Engineer: The target is the bacteriocin immunity protein from Erysipelotrichaceae bacterium RD49.

Target sequence: MNKADKIKAIQKTILGAEKQPGDEVILHDLLEKTGDIKRNYQDYLTTGDLDIELQQIPDADYELCTALLTAILREGYHSMFDNTIRQRAKAGQIRSLLERMVETLQNSKS

Starting binder: SRQRREAFEQAEKVRQAIIAGASVPLEDIKKLVDELIKLANPYIEKLRKGEEGGLSKEQREKLIEILERAITFSKLFLRELSN

Predicted structure:
Amino acid sequence: MNKADKIKAIQKTILGAEKQPGDEVILHDLLEKTGDIKRNYQDYLTTGDLDIELQQIPDADYELCTALLTAILREGYHSMFDNTIRQRAKAGQIRSLLERMVETLQNSKS
Amino acid sequence: SRQRREAFEQAEKVRQAIIAGASVPLEDIKKLVDELIKLANPYIEKLRKGEEGGLSKEQREKLIEILERAITFSKLFLRELSN
């Protein structure tokens, strides 16, 4: 999938995630479609605290953003009794990740 | 109930396999997910019909949401491994 197609898919997902906060399927479908599911997402994290890692979004590159989004999806399944993806969405963290992903792709010179 | 316990124990097994990630063979994941669906779907139907005694409507809806999300995540994970 080329950069332009990735940007279009991400922007569509921003709209969808705002309509249905906590929708794990739309986020997973995006990463699967773009080929950006990070099964090794833990290798991208410097701490064991996702809240701390998510403070780094303004400085994150594309790869770190996709790793963080993958981590949020895994957190969602780990939290059997809570919808943590909805909580992250209401905190603006999903939108911030997706917008940063677009920004890094738009600023990429190749 | 036994059905509740079995469904949630199986969901926990799948959850642990997702945490373990790439170290779990595809055939093992497929078996775990098949068993989850087999155990959870009948219990979800029991909850929808209101046949689980001692639970409010709100409690039944919460349990259904949890199990349906577990199935959804499990199917997504299996699809991810199959590609």

Analyst: All structures and outcomes here are model predictions, not experimental measurements.

Engineer: What does A70R do in the binder's third helix?

Analyst: It is expected to help, and becomes the working design. Alanine only grazes target Tyr77. Arginine lies against target Tyr77 and Met80 and hydrogen-bonds to the backbone of Gly76 and Tyr77, probably because it combines reach with a tip suited to carbonyl oxygens. Binder Glu65 also gains a salt bridge to target Arg86, though binder Lys62 loses its hydrogen bond to the target.

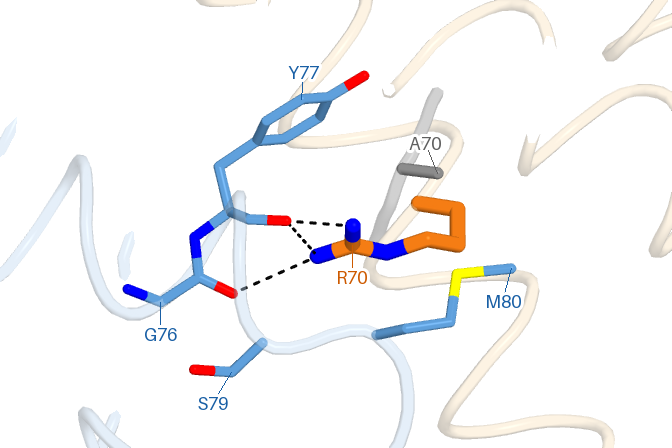
A70R beside target Gly76, Tyr77, Ser79 and Met80, with the old side chain gray, the new one orange and target residues blue. Throughout, dashed lines are the polar contacts of just the one model drawn; the description keeps to bonds found in a majority of the models.

Engineer: And L81E, near the end of that helix?

Analyst: The predicted effect is strongly negative, so leucine stays. It has no lasting contact with the target, yet the glutamate variant cannot be placed reliably. The contacts don't explain this.

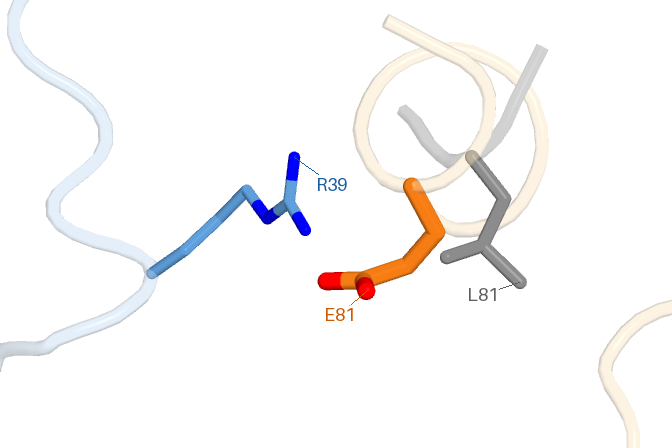
L81E near target Arg39.

Engineer: What about R70W+E80Q?

Analyst: The pair is expected to hurt badly and is dropped, with no dependable binding position emerging. Tryptophan cannot reproduce binder Arg70's backbone bonding, and glutamine lacks the charge for binder Glu80's salt bridges to target Arg39 and Arg74. Either loss could be responsible.

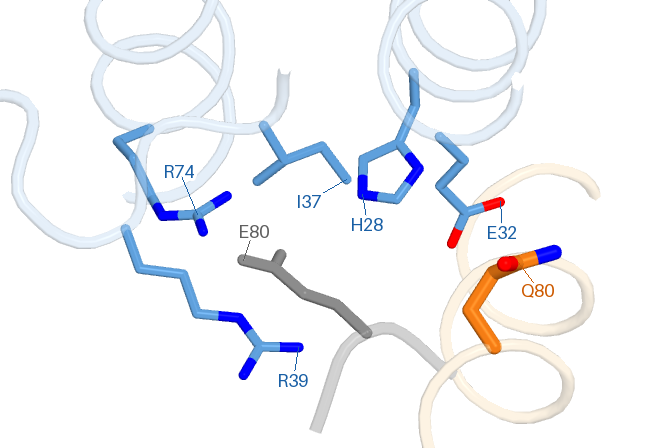
E80Q, laid onto the earlier design's pose, with target His28, Glu32, Ile37, Arg39 and Arg74.

Engineer: How does D34E fare in the second helix?

Analyst: Its predicted effect is very negative, and aspartate is kept. Neither side chain holds a contact with the target. Elsewhere, binder Arg15 leaves target Met80 and binder Arg69 loses its bond to the backbone of target Asp82. Why one extra methylene would cause that is unclear.

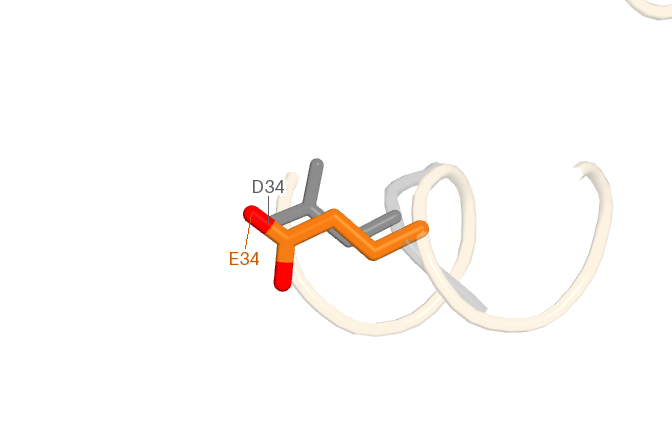
D34E, with no target residue close enough to draw.

Engineer: What happens with E65K+R79Y, both in the third helix?

Analyst: They are expected to hurt severely, so neither is adopted. Binder Glu65 hydrogen-bonds to target Asn83 and pairs with Arg86, while binder Arg79 pairs with target Asp29 and Glu32. The variant has no trustworthy placement, plausibly because it reverses one complementary charge and removes the other.

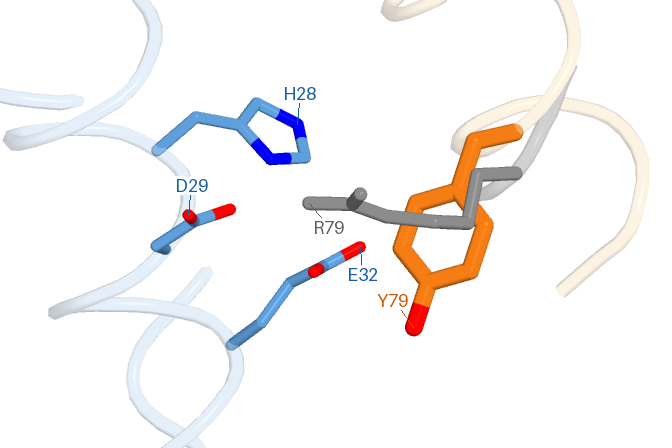
R79Y, laid onto the earlier design's pose, with target His28, Asp29 and Glu32.

Engineer: And F73L+L76R?

Analyst: The predicted effect is sharply negative; the complex becomes uncertain and both changes are discarded. Binder Phe73 sits among target Glu24, Gly76, Tyr77 and Ile85, and binder Leu76 rests against target Glu24, Val25 and His28. Losing the ring or adding charge beside a valine could each spoil this packing.

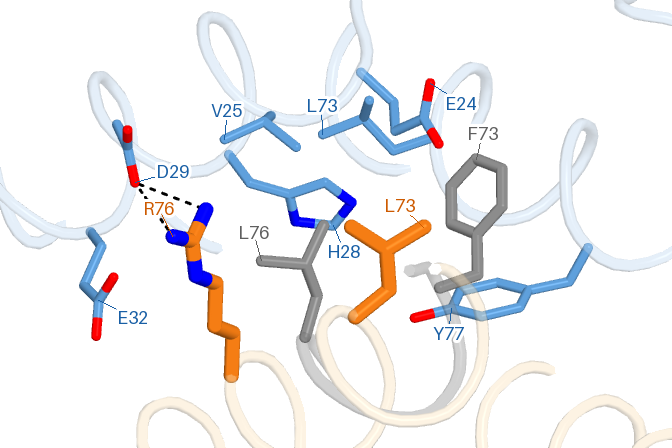
F73L+L76R with target Glu24, Val25, His28, Asp29, Glu32, Leu73 and Tyr77.

Engineer: What comes of R69N+S74L?

Analyst: This variant is expected to hurt a great deal and is set aside, lacking a reliable fit. Binder Arg69 hydrogen-bonds to the backbone of target Phe81 and Asp82, and binder Ser74 to target Tyr77. Asparagine may be too short for the first role, and leucine has no hydroxyl for the second.

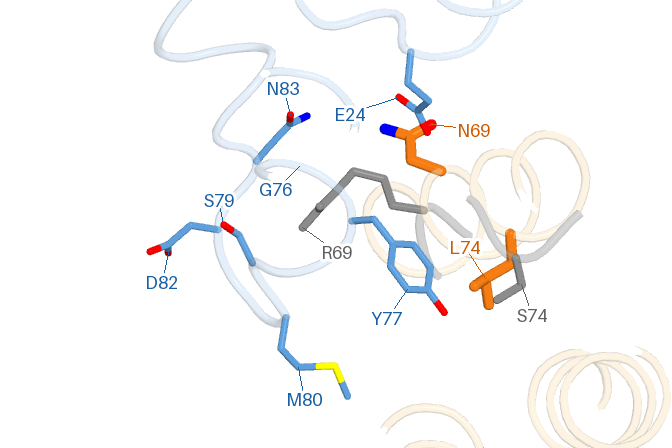
R69N+S74L, laid onto the earlier design's pose, with target Glu24, Gly76, Tyr77, Ser79, Met80, Asp82 and Asn83.

Engineer: How about I18V in the first helix?

Analyst: The predicted effect is heavily negative, so isoleucine remains. It leans on target Tyr77, and with valine the model cannot settle the complex. The missing carbon may be needed to reach that ring, though that is a thin explanation for so large an effect.

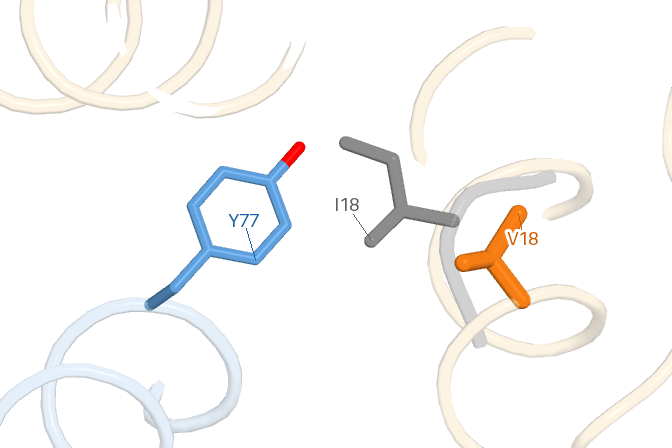
I18V, laid onto the earlier design's pose, beside target Tyr77.

Engineer: What does E65T do?

Analyst: It is expected to hurt substantially and is not kept. Short, neutral threonine loses glutamate's links to target Asn83 and Arg86. Binder Arg70 also loses its bond to the backbone of target Tyr77, and binder Phe8 leaves target Phe81. A new bond from binder Asn83 to target Glu32 evidently does not compensate, suggesting that the acid anchors this edge.

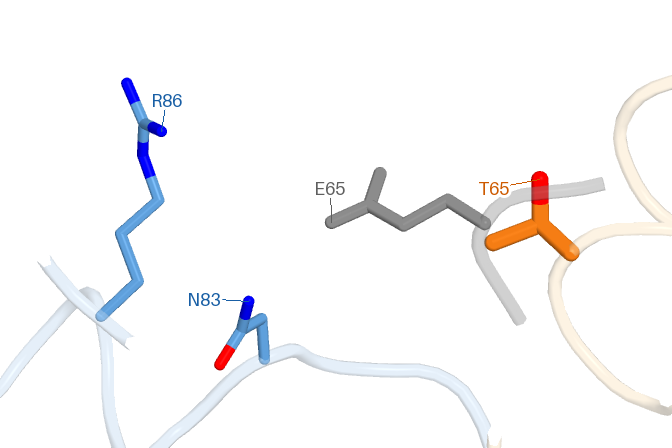
E65T with target Asn83 and Arg86.

Engineer: And F73Y+F77I?

Analyst: The predicted effect is positive, and both enter the working design. Binder Tyr73 keeps the same neighbours as phenylalanine. Binder Phe77 has no stable contact by this stage, whereas isoleucine nestles against target Tyr77. Binder Glu12 also meets target Met80, and binder Glu80 bonds to target His28. Closer packing around the target's tyrosine is a plausible reason, but neither change is isolated.

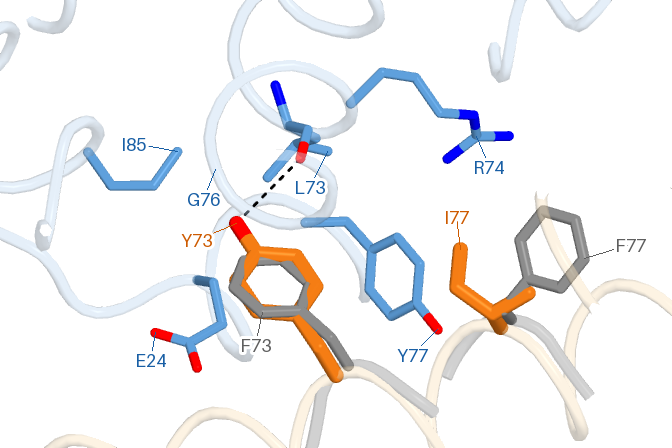
F73Y+F77I with target Glu24, Leu73, Arg74, Gly76, Tyr77 and Ile85.

Engineer: What about A22P+Y73F?

Analyst: Together they are expected to help, and the working design takes both. The restored binder Phe73 adds target Leu73 to its neighbours. Binder Arg69 shifts its backbone bonding from target Asp82 to Gly76 and Ser79, and binder Ser74 regains its bond to target Tyr77. Binder position 22 lies in a loop and makes no firm target contact either way. Proline might stiffen that loop, but the credit cannot be divided.

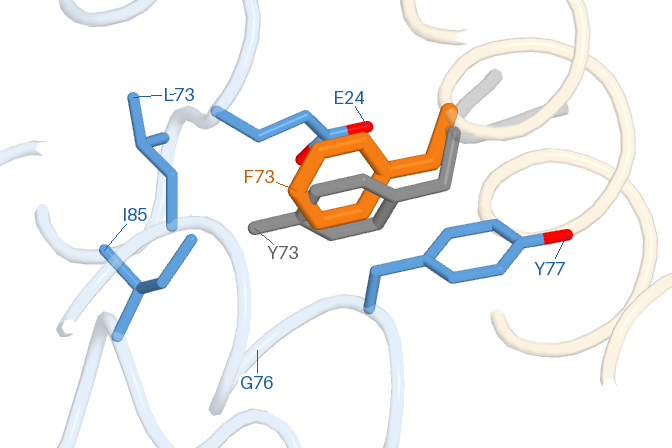
Y73F with target Glu24, Leu73, Gly76, Tyr77 and Ile85.

Engineer: How does V14L+R70Y compare?

Analyst: Its predicted effect is strongly negative, so it is dropped. Binder position 14, in the first helix, only skims target Tyr77 with either side chain. Binder Tyr70 still touches target Tyr77 and Met80 and hydrogen-bonds to Tyr77, but arginine's bonds to the backbone of Tyr77 and Ser79 disappear. That loss is a likely cause, although the leucine may contribute.

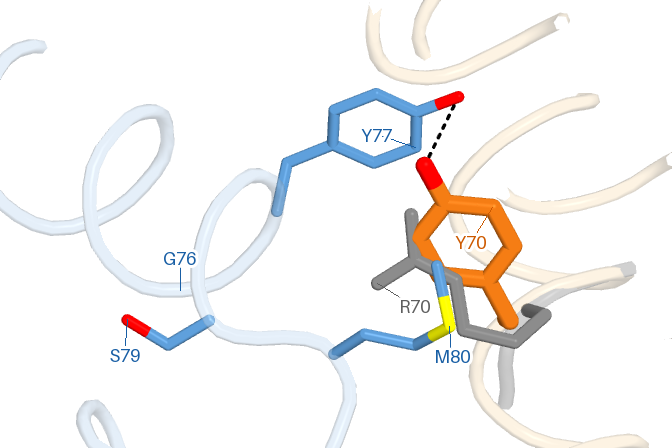
R70Y with target Gly76, Tyr77, Ser79 and Met80.

Engineer: And E65I+I77M?

Analyst: These are expected to hurt greatly, and neither is retained. No convincing complex emerges. Isoleucine cannot form binder Glu65's salt bridge with target Arg86, echoing the threonine variant. Flexible methionine may also sit less snugly on target Tyr77 than binder Ile77 does.

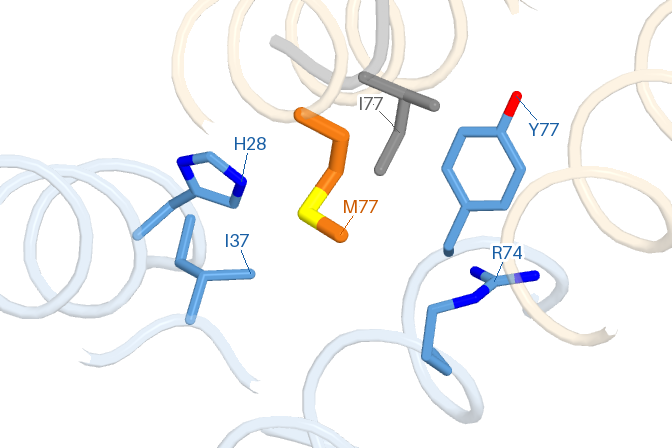
I77M with target His28, Ile37, Arg74 and Tyr77.

Engineer: What does A11W do in the first helix?

Analyst: The predicted effect is severely negative, and alanine stays. Its methyl group touches target Met80, while the tryptophan variant finds no assured position. There is probably too little room for a large ring.

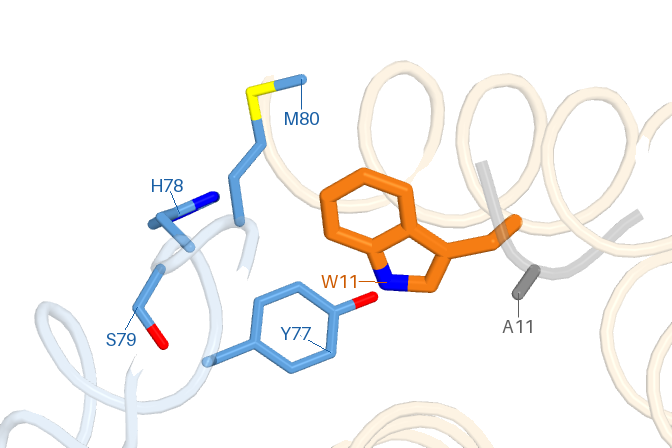
A11W with target Tyr77, His78, Ser79 and Met80.

Engineer: What if R70A restores the starting residue?

Analyst: That is expected to hurt considerably, so arginine is kept. Alanine merely brushes target Tyr77, giving up the backbone bonds and the contact with target Met80. Binder Ala11 and Glu12 lose that methionine too, and binder Arg69 loses target Ser79. This single change suggests that arginine also holds its neighbours in place.

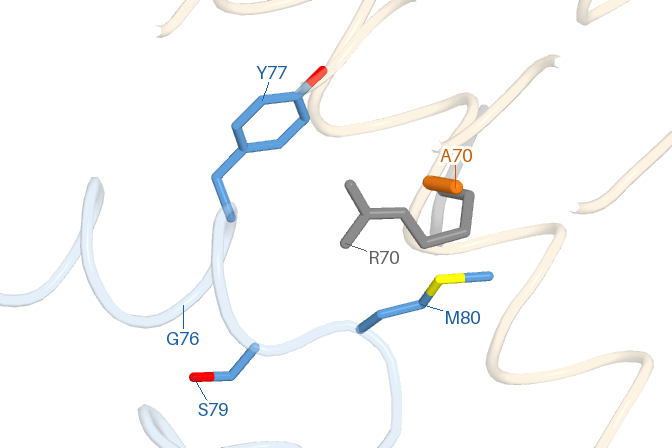
R70A with target Gly76, Tyr77, Ser79 and Met80.

Engineer: And R70A+F73K?

Analyst: Again the predicted effect is very negative, and the variant is discarded. This time even its placement is doubtful. Besides removing binder Arg70, it puts a charge where binder Phe73 meets the nonpolar target Leu73 and Ile85. That seems unfavorable, but R70A is already damaging alone.

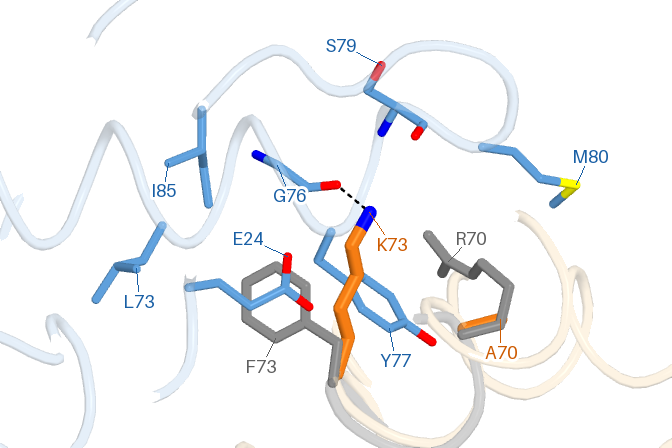
R70A+F73K with target Glu24, Leu73, Gly76, Tyr77, Ser79, Met80 and Ile85.

Engineer: How does R15S+R70E fare?

Analyst: It is expected to hurt badly, leaving the working design as it is. Binder Arg15, in the first helix, bonds to the backbone of target His78 and lies against His78 and Met80; serine only touches target Tyr77. Binder Glu70 still contacts target Tyr77 and Met80, but a carboxylate cannot donate hydrogen bonds to carbonyls. Packing alone appears insufficient on this stretch.

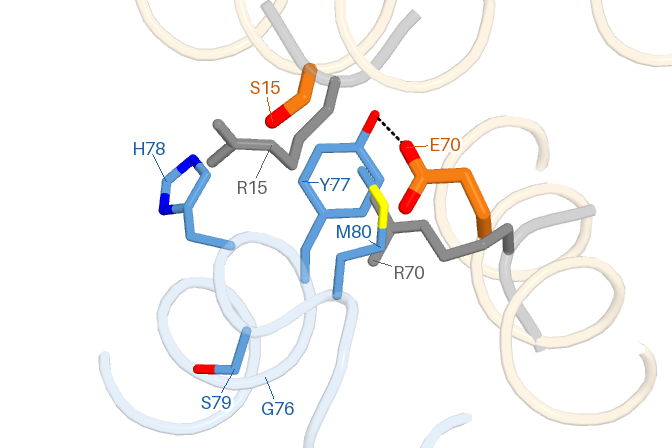
R15S+R70E with target Gly76, Tyr77, His78, Ser79 and Met80.

Engineer: What about F8M?

Analyst: The predicted effect is roughly neutral, and phenylalanine stays. Methionine preserves this first-helix contact with target Phe81, although binder Glu12 and Arg15 lose touch with target Met80. A nonpolar side chain may suffice here without being aromatic.

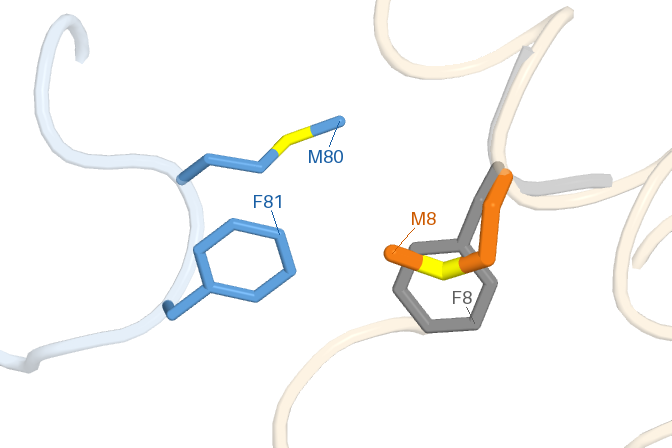
F8M with target Met80 and Phe81.

Engineer: Which design comes out best overall?

Analyst: The one carrying A22P+A70R+F77I. Its predicted effect relative to the start is strongly positive, and its interface is modelled with confidence.

Final binder: SRQRREAFEQAEKVRQAIIAGPSVPLEDIKKLVDELIKLANPYIEKLRKGEEGGLSKEQREKLIEILERRITFSKLILRELSN

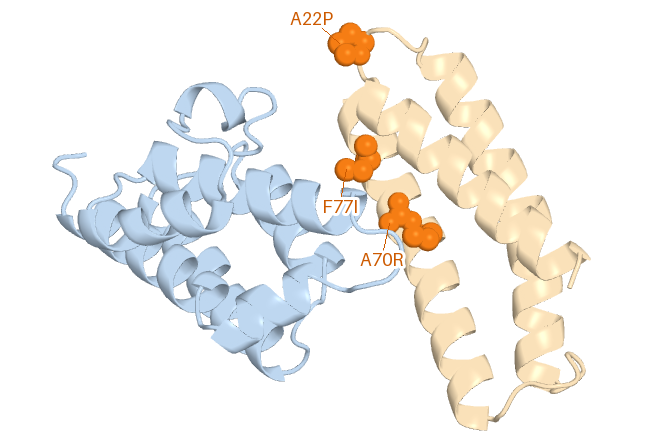
The final complex, with the target pale blue, the binder pale orange and side chains that differ from the start as orange spheres.

Engineer: So what does this target want from a binder?

Analyst: The predictions favor a binder whose first and third helices surround target Tyr77 and the loop just beyond it. Binder Arg70 has the clearest support, combining packing with hydrogen bonds to the target's backbone. Binder Arg15 and Arg69 make similar bonds, though they are changed only in pairs.

For packing, the favored binder has an aromatic ring at 73, isoleucines at 18 and 77 against target Tyr77, and leucine at 76 beside target Val25. It keeps a small residue at 11, a hydroxyl at 74, and phenylalanine or methionine at 8. Around these, charges are complementary: binder Glu65 faces target Arg86, binder Arg79 faces target Asp29 and Glu32, and binder Glu80 faces target Arg39 and Arg74.

The predictions argue against replacing binder Arg70, removing those charges, enlarging position 11 or shortening position 18. They also caution against assuming that residues without target contacts are free to vary, since L81E and D34E are both expected to hurt badly.